# Designing a minibinder against the endoribonuclease YbeY

A phenylalanine sits on a helix of YbeY, right next to an arginine, offering a binder a flat, greasy ring beside a positive charge. Our target is this endoribonuclease, from Myxococcota, and the binder is a 70-residue minibinder. Nothing here is measured in a lab: every structure and every outcome is a computer prediction.

The target sequence, which may be one domain of the protein: MHANPKIHVCDSLRRHIAPATLRALSRRIRRAAARLHIDDEALATLGVRIVDDREMAALHLRFMGESGPTDVLSFAGEFTGEGPSLGDLAIDWQAVQRQAPVKSPAGFLDEATLLAVHGLAHLLGHDHRDAAEGRRMHQQERRVLRALGVADQPRPYARRLLRSPEDREPEPKQEQESAHD

The starting design: MSELERKREIIARASAIAERILRGEEPDVEETKEALRELRRAYIAVKTGAYLDEILELAEILRKYLKRMA

The predicted pose of the binder on its target:
Amino acid sequence: MHANPKIHVCDSLRRHIAPATLRALSRRIRRAAARLHIDDEALATLGVRIVDDREMAALHLRFMGESGPTDVLSFAGEFTGEGPSLGDLAIDWQAVQRQAPVKSPAGFLDEATLLAVHGLAHLLGHDHRDAAEGRRMHQQERRVLRALGVADQPRPYARRLLRSPEDREPEPKQEQESAHD
Amino acid sequence: MSELERKREIIARASAIAERILRGEEPDVEETKEALRELRRAYIAVKTGAYLDEILELAEILRKYLKRMA
């Protein structure tokens, strides 16, 4: 299937993930992309890599300058007037194994699918700064996952994204005063 | 051009930019951004570990430079 994205797997995991699981994930990413209105030409520009915790930490630090835990990382592409470069996703398989509600190949596939859909939404610029935008993004992701037949499970990652984007402190009433001696 | 040859070219370009940065020069920002993007794509697609550490090292140098120039 030429339209399905190629998934690269880091050396440490290559013999631990069945090829059938990788093919299934690739098909789910293509179907999710279709539901998100990503055409085949744009999807062909997507890079996908499955990594372990060590590589994810290195990617997060060396390319983004950030430390700390993460389960999926999105690298936005460059858009041109001639067509989009969608970008790249890195998915931490060890995070998939820890986070999956069902500890089985099917459960890991579902969790990896959830992370991939979330990553795709981020590449499309569904970056949210407030609770209303976060709820719309979450609803869109849930509709895509339901269409794919993936169980709708609470995710710590998604819950963090739906937190209030701004922690507004009550502002005291201020008097504009320039008192100079 | 083979995948391996393409990766070698990406690394060589980024290395040349990194050397200029380390010498205190100021390479072109857009050229540096492109080199960093190519490093990310190469890392994502690499099948072997032969270049992974080098790509990460170069990426950090280029990223820090770009942050400084922003």

The binder's second and third helices meet around the target's Phe63, with the third also running past its Arg62. The end of the second helix and the following loop lie near the target's His8 and the strand carrying its Arg49. Each design below is made from the best design so far and compared with it.

## 1. Y43R/R63V

The short version for Y43R/R63V: predicted binding is far worse. The binder's Tyr43, on helix 2, rests against the target's Arg49 and Leu59. Its Arg63, on helix 3, lies along target residues Phe63 to Gly65 and hydrogen-bonds to the backbone of Arg62. The variant has no reliable bound structure, and the two substitutions cannot be judged separately. The starting design stays.

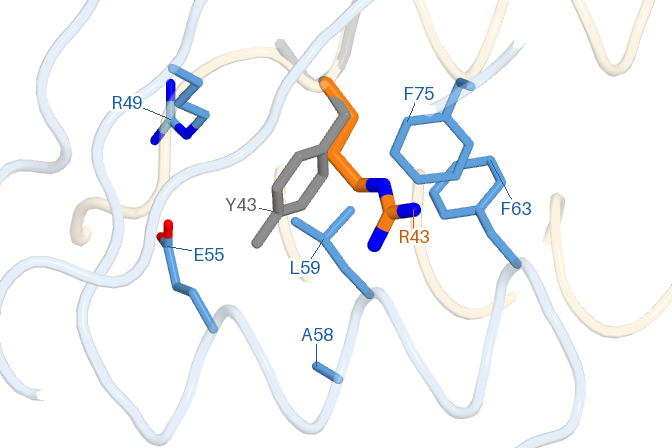
Y43R laid onto the earlier pose near the target's Arg49 and Leu59, with the old side chain gray, the new one orange and target residues blue. Throughout, dashed lines are the polar contacts of just the one model drawn; only those that persist from model to model count as bonds in the text.

## 2. A59Y

A59Y is predicted to be highly detrimental to binding. The binder's Ala59, on helix 3, sets a lone methyl group against the target's Phe63. With tyrosine there, the binder cannot be placed with confidence, plausibly because there is no room for a second ring. Alanine stays.

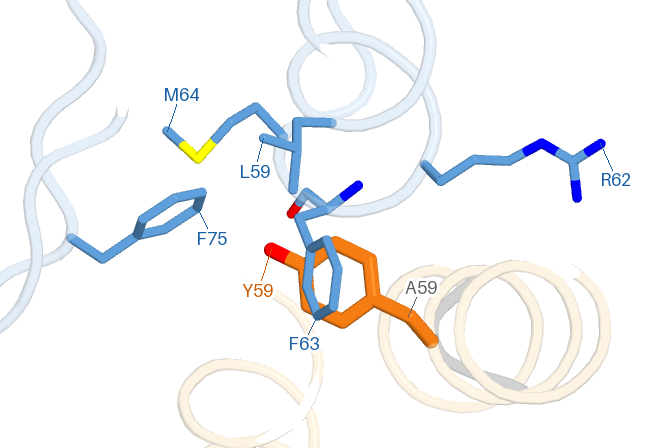
A59Y laid onto the earlier pose, beside the target's Arg62, Phe63 and Met64.

## 3. Y43I

The modelled interface for Y43I is far poorer than the starting design's. Isoleucine keeps this helix 2 position hydrophobic, but is probably too short to replace a ring lying against the target's Arg49 and Leu59. No dependable pose emerges to check that idea, and the substitution is dropped.

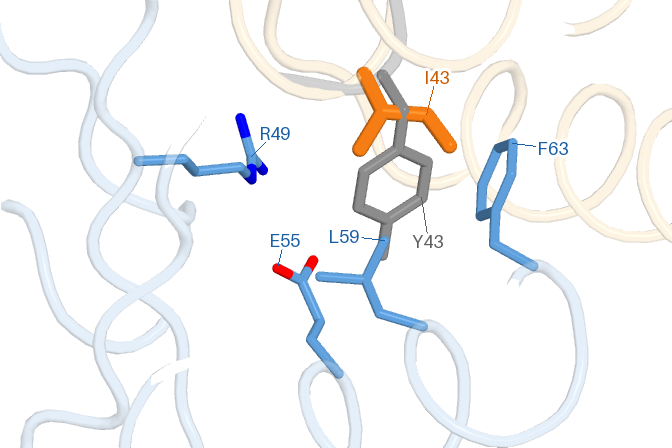
Y43I laid onto the earlier pose, among the target's Arg49, Glu55, Leu59 and Phe63.

## 4. A45Y

Against the target, the A45Y variant is predicted to perform better than the starting design. The binder's Ala45, at the end of helix 2, touches the target's His8 and makes a backbone hydrogen bond to it. Tyrosine gives up that bond but covers both His8 and the target's Gly47, whose lack of a side chain probably leaves space for a ring.

Nearby, the binder's Arg40 gains a salt bridge to the target's Asp88, and its Tyr43 a hydrogen bond to the target's Glu55, while its Ile44 loses touch with the target's Val48. A45Y is carried forward.

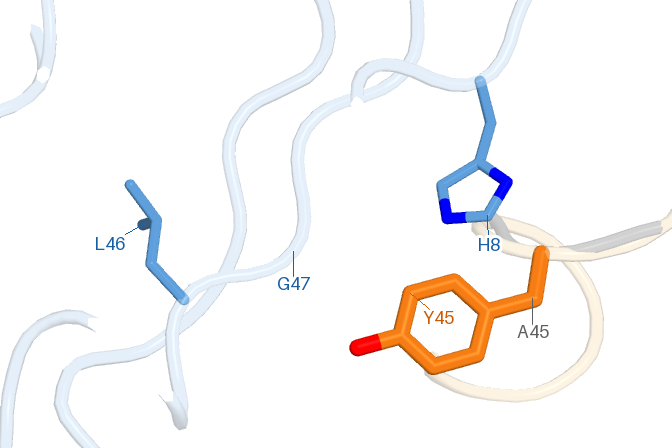
A45Y beside the target's His8, Leu46 and Gly47.

## 5. E57Q/E60R

The binder with E57Q/E60R is expected to bind much less tightly than the best design so far. On helix 3, Glu57 only grazes the target's Arg62, and glutamine there makes no lasting contact. The binder's Glu60 forms a salt bridge with Arg62, so arginine in its place brings two positive charges together.

The binder also loses Leu56's contact with the target's Phe63 and Arg63's hydrogen bond to the target backbone. Repulsion is a reasonable suspect, though E60R is not tested alone. Neither substitution is kept.

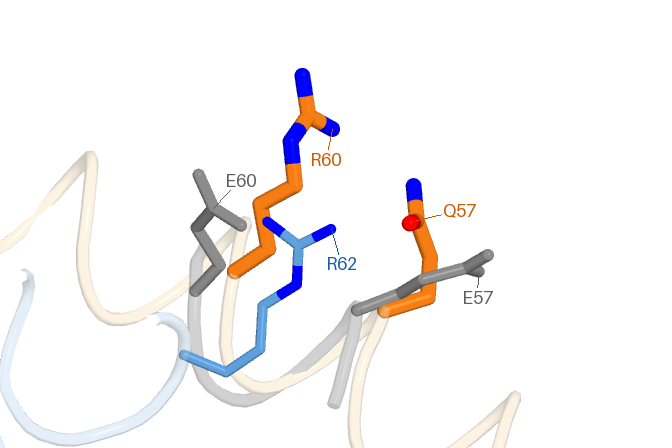
E57Q and E60R next to the target's Arg62.

## 6. R40V/A59F

In short, R40V/A59F gives far worse predicted binding. The binder's Arg40, on helix 2, stretches across the target's Phe63 and Phe75 and pairs with its Asp88. Valine has neither that reach nor that charge, while phenylalanine at binder position 59 may crowd the target's Phe63. Either could explain why no convincing complex forms, and both are discarded.

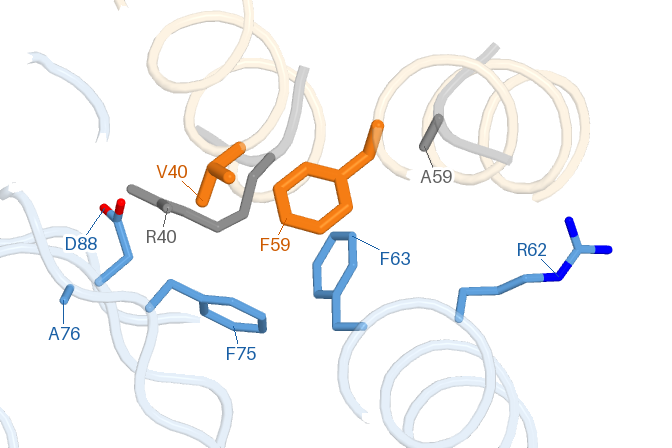
R40V and A59F with the target's Phe63, Phe75 and Asp88.

## 7. L56W

L56W is predicted to harm binding severely. The binder's Leu56, on helix 3, nestles among the target's Ala58, Arg62 and Phe63. Tryptophan is presumably too large for that niche, though the variant's placement is too uncertain to show it. Leucine stays.

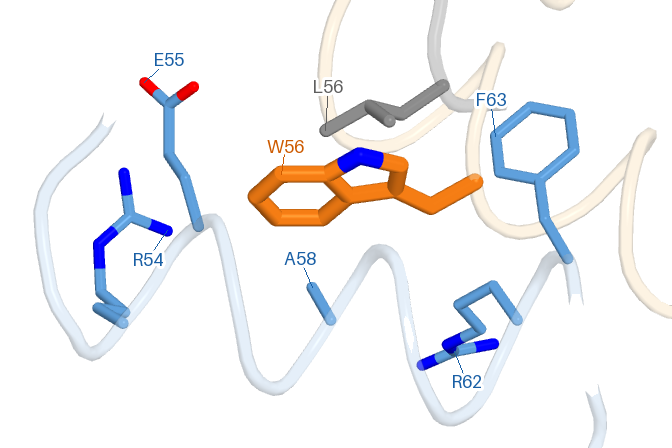
L56W near the target's Ala58, Arg62 and Phe63.

## 8. L36F/D53E

The computed interface for L36F/D53E is better than that of the best design so far. On helix 2, phenylalanine takes over leucine's contact with the target's Phe63, pairing two aromatic rings. On helix 3, Asp53 has no steady partner, whereas glutamate, one carbon longer, forms a salt bridge with the target's Arg62.

The binder's Arg40 also picks up a hydrogen bond to the backbone of the target's Ala76. The gain cannot be assigned to either substitution alone, and both are carried forward.

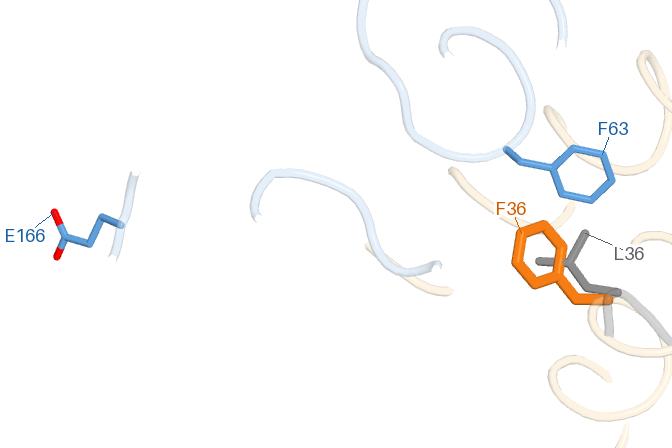
L36F with the target's Phe63 and Glu166.

## 9. Y43I

On this updated binder, Y43I is predicted to perform worse than the best design so far. Tyr43 now lies against the target's Arg49, Glu55 and Leu59, with a hydrogen bond to Glu55 and a backbone one to Arg49. Isoleucine touches the target's Leu59 and Phe63 but makes neither bond.

New contacts from the binder's Leu52 and Leu56, to the target's Glu55 and Leu59 respectively, apparently do not compensate. This partly polar patch seems to suit a ring with a hydroxyl, and tyrosine stays.

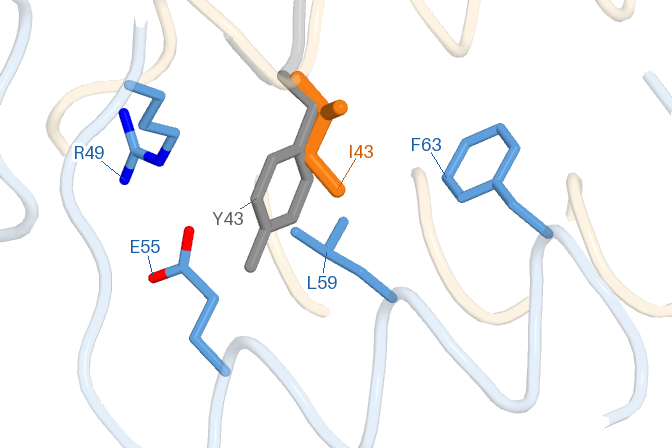
Y43I among the target's Arg49, Glu55, Leu59 and Phe63.

## 10. E60W

With E60W, the binder is expected to hold the target less tightly. Tryptophan on helix 3 leans on the target's Leu61 and Arg62 but cannot form glutamate's salt bridge. The binder also loses the salt bridges from Arg40 and Glu53, along with Leu56's contact with the target's Phe63. That spread suggests the bulky ring unsettles the wider interface. Glu60 stays.

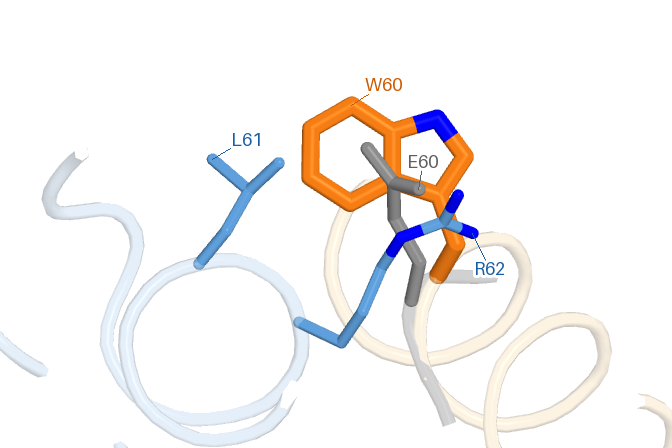
E60W beside the target's Leu61 and Arg62.

## 11. A59S

The short version for A59S: much weaker predicted binding. Serine touches the target's Phe63 as alanine does, and the binder's Tyr43 gains a contact with that ring, so the contacts do not explain the drop. One possibility is the cost of burying a hydroxyl against a nonpolar surface. Alanine is retained.

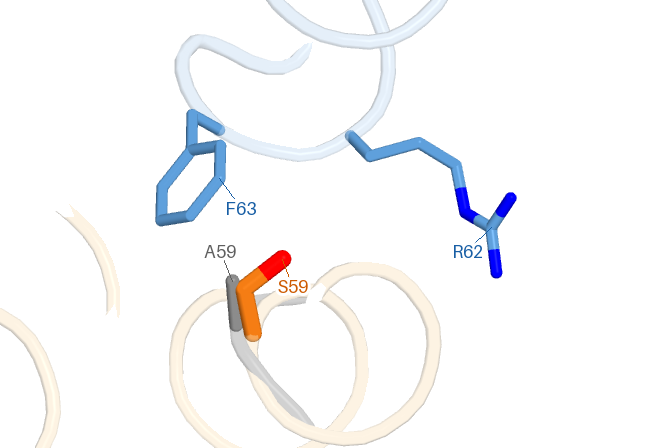
A59S next to the target's Arg62 and Phe63.

## 12. R40Y/E53W

R40Y/E53W is predicted to be very damaging to binding. The binder's Arg40 and Glu53 form salt bridges with the target's Asp88 and Arg62, respectively, and both become large, neutral aromatics. Without a trustworthy pose, lost charge and added bulk are both possible causes, at either position. Neither substitution is kept.

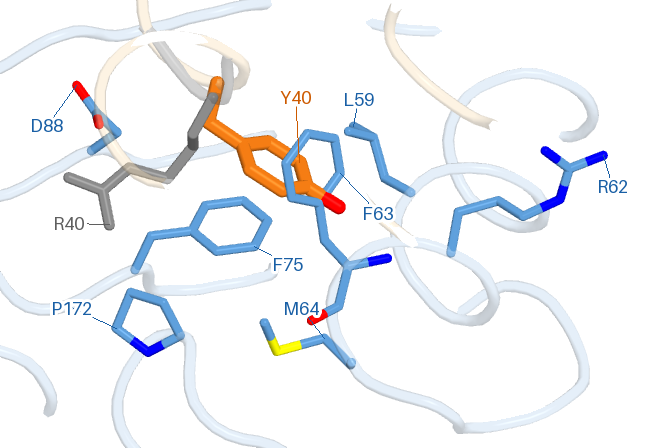
R40Y laid onto the earlier pose, near the target's Phe63, Phe75 and Asp88.

## 13. I44E/L56W

The modelled interface for I44E/L56W is far worse than that of the best design so far. The binder's Ile44, on helix 2, sits against the target's Gly47, Arg49 and Asp88, so glutamate could end up beside another acid. No clear binding mode emerges. Since L56W fares badly alone in design 7, this says little about I44E, and both are dropped.

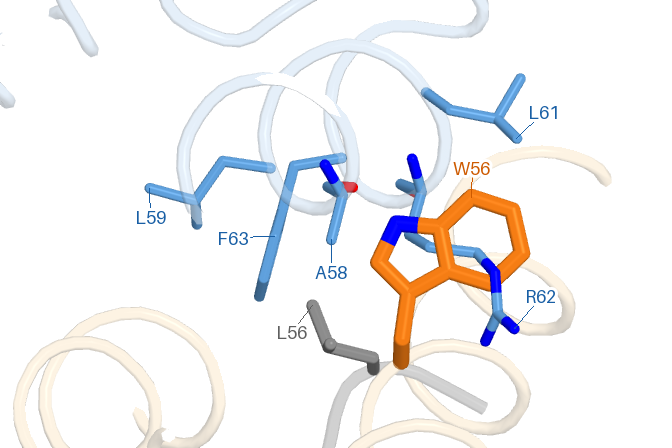
L56W laid onto the earlier pose, by the target's Ala58, Arg62 and Phe63.

## 14. V46S

Against the target, V46S is predicted to perform far better than the best design so far. Binder position 46 lies in the loop after helix 2, where valine and serine both make a backbone hydrogen bond to the target's Arg49. The contacts therefore leave the gain unexplained. Perhaps a small, polar, unbranched side chain lets the loop settle more comfortably. V46S is carried forward.

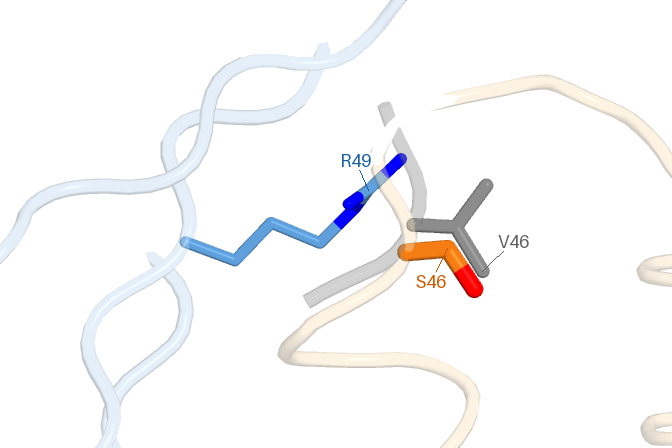
V46S beside the target's Arg49.

## 15. E60S

The binder with E60S is expected to bind about as tightly as the best design so far. Serine only brushes the target's Arg62, giving up glutamate's salt bridge at little apparent cost, perhaps because the binder's Glu53 also pairs with that arginine. This suggests that the trouble with E60W goes beyond the missing charge. With no gain from serine, Glu60 stays.

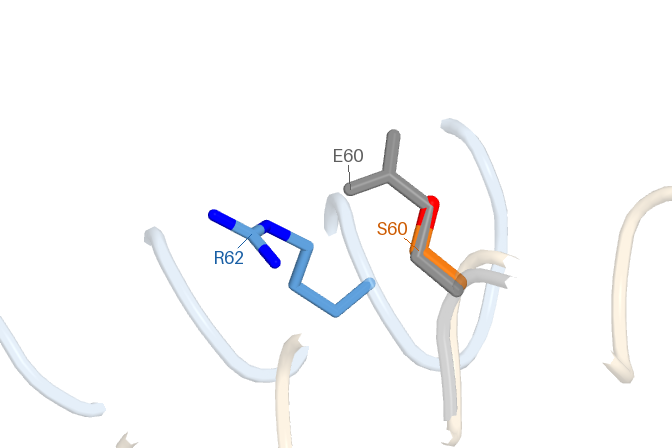
E60S near the target's Arg62.

## 16. A59S

In short, A59S gives worse predicted binding with the binder's Ser46 in place. Serine again touches the target's Phe63, and the binder's Tyr43 again gains a contact there. The penalty is smaller than in design 11 and still not evident from the contacts, though it fits a preference for a small, nonpolar side chain. Ala59 stays.

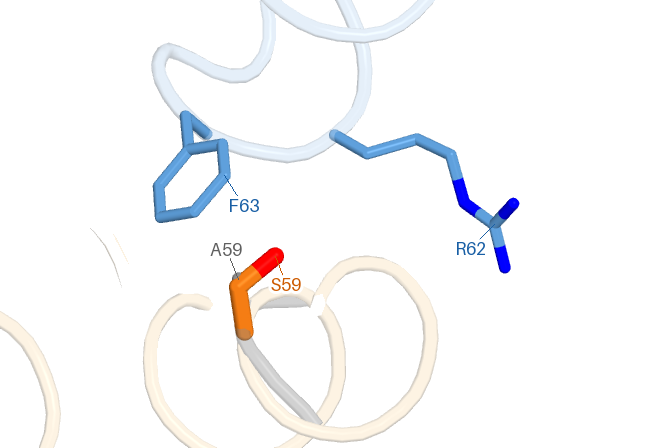
A59S with the target's Arg62 and Phe63.

## What YbeY wants from a binder

The best design overall carries L36F/A45Y/V46S/D53E. Its interface is modelled with confidence, and its predicted binding is far better than the starting design's.

Its sequence: MSELERKREIIARASAIAERILRGEEPDVEETKEAFRELRRAYIYSKTGAYLEEILELAEILRKYLKRMA

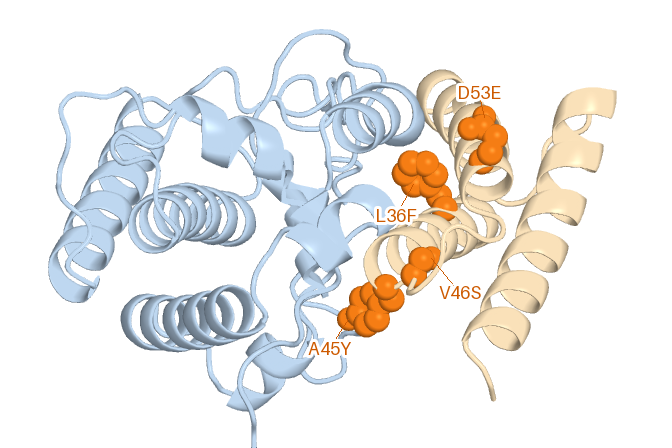
The whole final complex, with the target pale blue, the binder pale orange and side chains that differ from the start as orange spheres.

The predictions favor a snug, nonpolar collar around the target's Phe63, which here includes the binder's Phe36, Leu39, Ile55, Leu56 and Ala59. Around it they favor complementary charges: the binder's Arg40 facing the target's Asp88, and a glutamate within reach of the target's Arg62. Binder positions 36, 40 and 53 change only in paired substitutions, so their individual worth is less certain.

Toward the target's His8 and Arg49, the favored binder has tyrosines at positions 43 and 45 and serine at 46, with backbone hydrogen bonds to Arg49 from positions 43, 44 and 46.

The predictions argue against tyrosine or serine in place of the binder's Ala59, tryptophan at 56 and isoleucine at 43. Binder position 60 tolerates serine when Glu53 is present, but a bulky ring, and probably a positive charge, is best kept away from that spot beside the target's Arg62.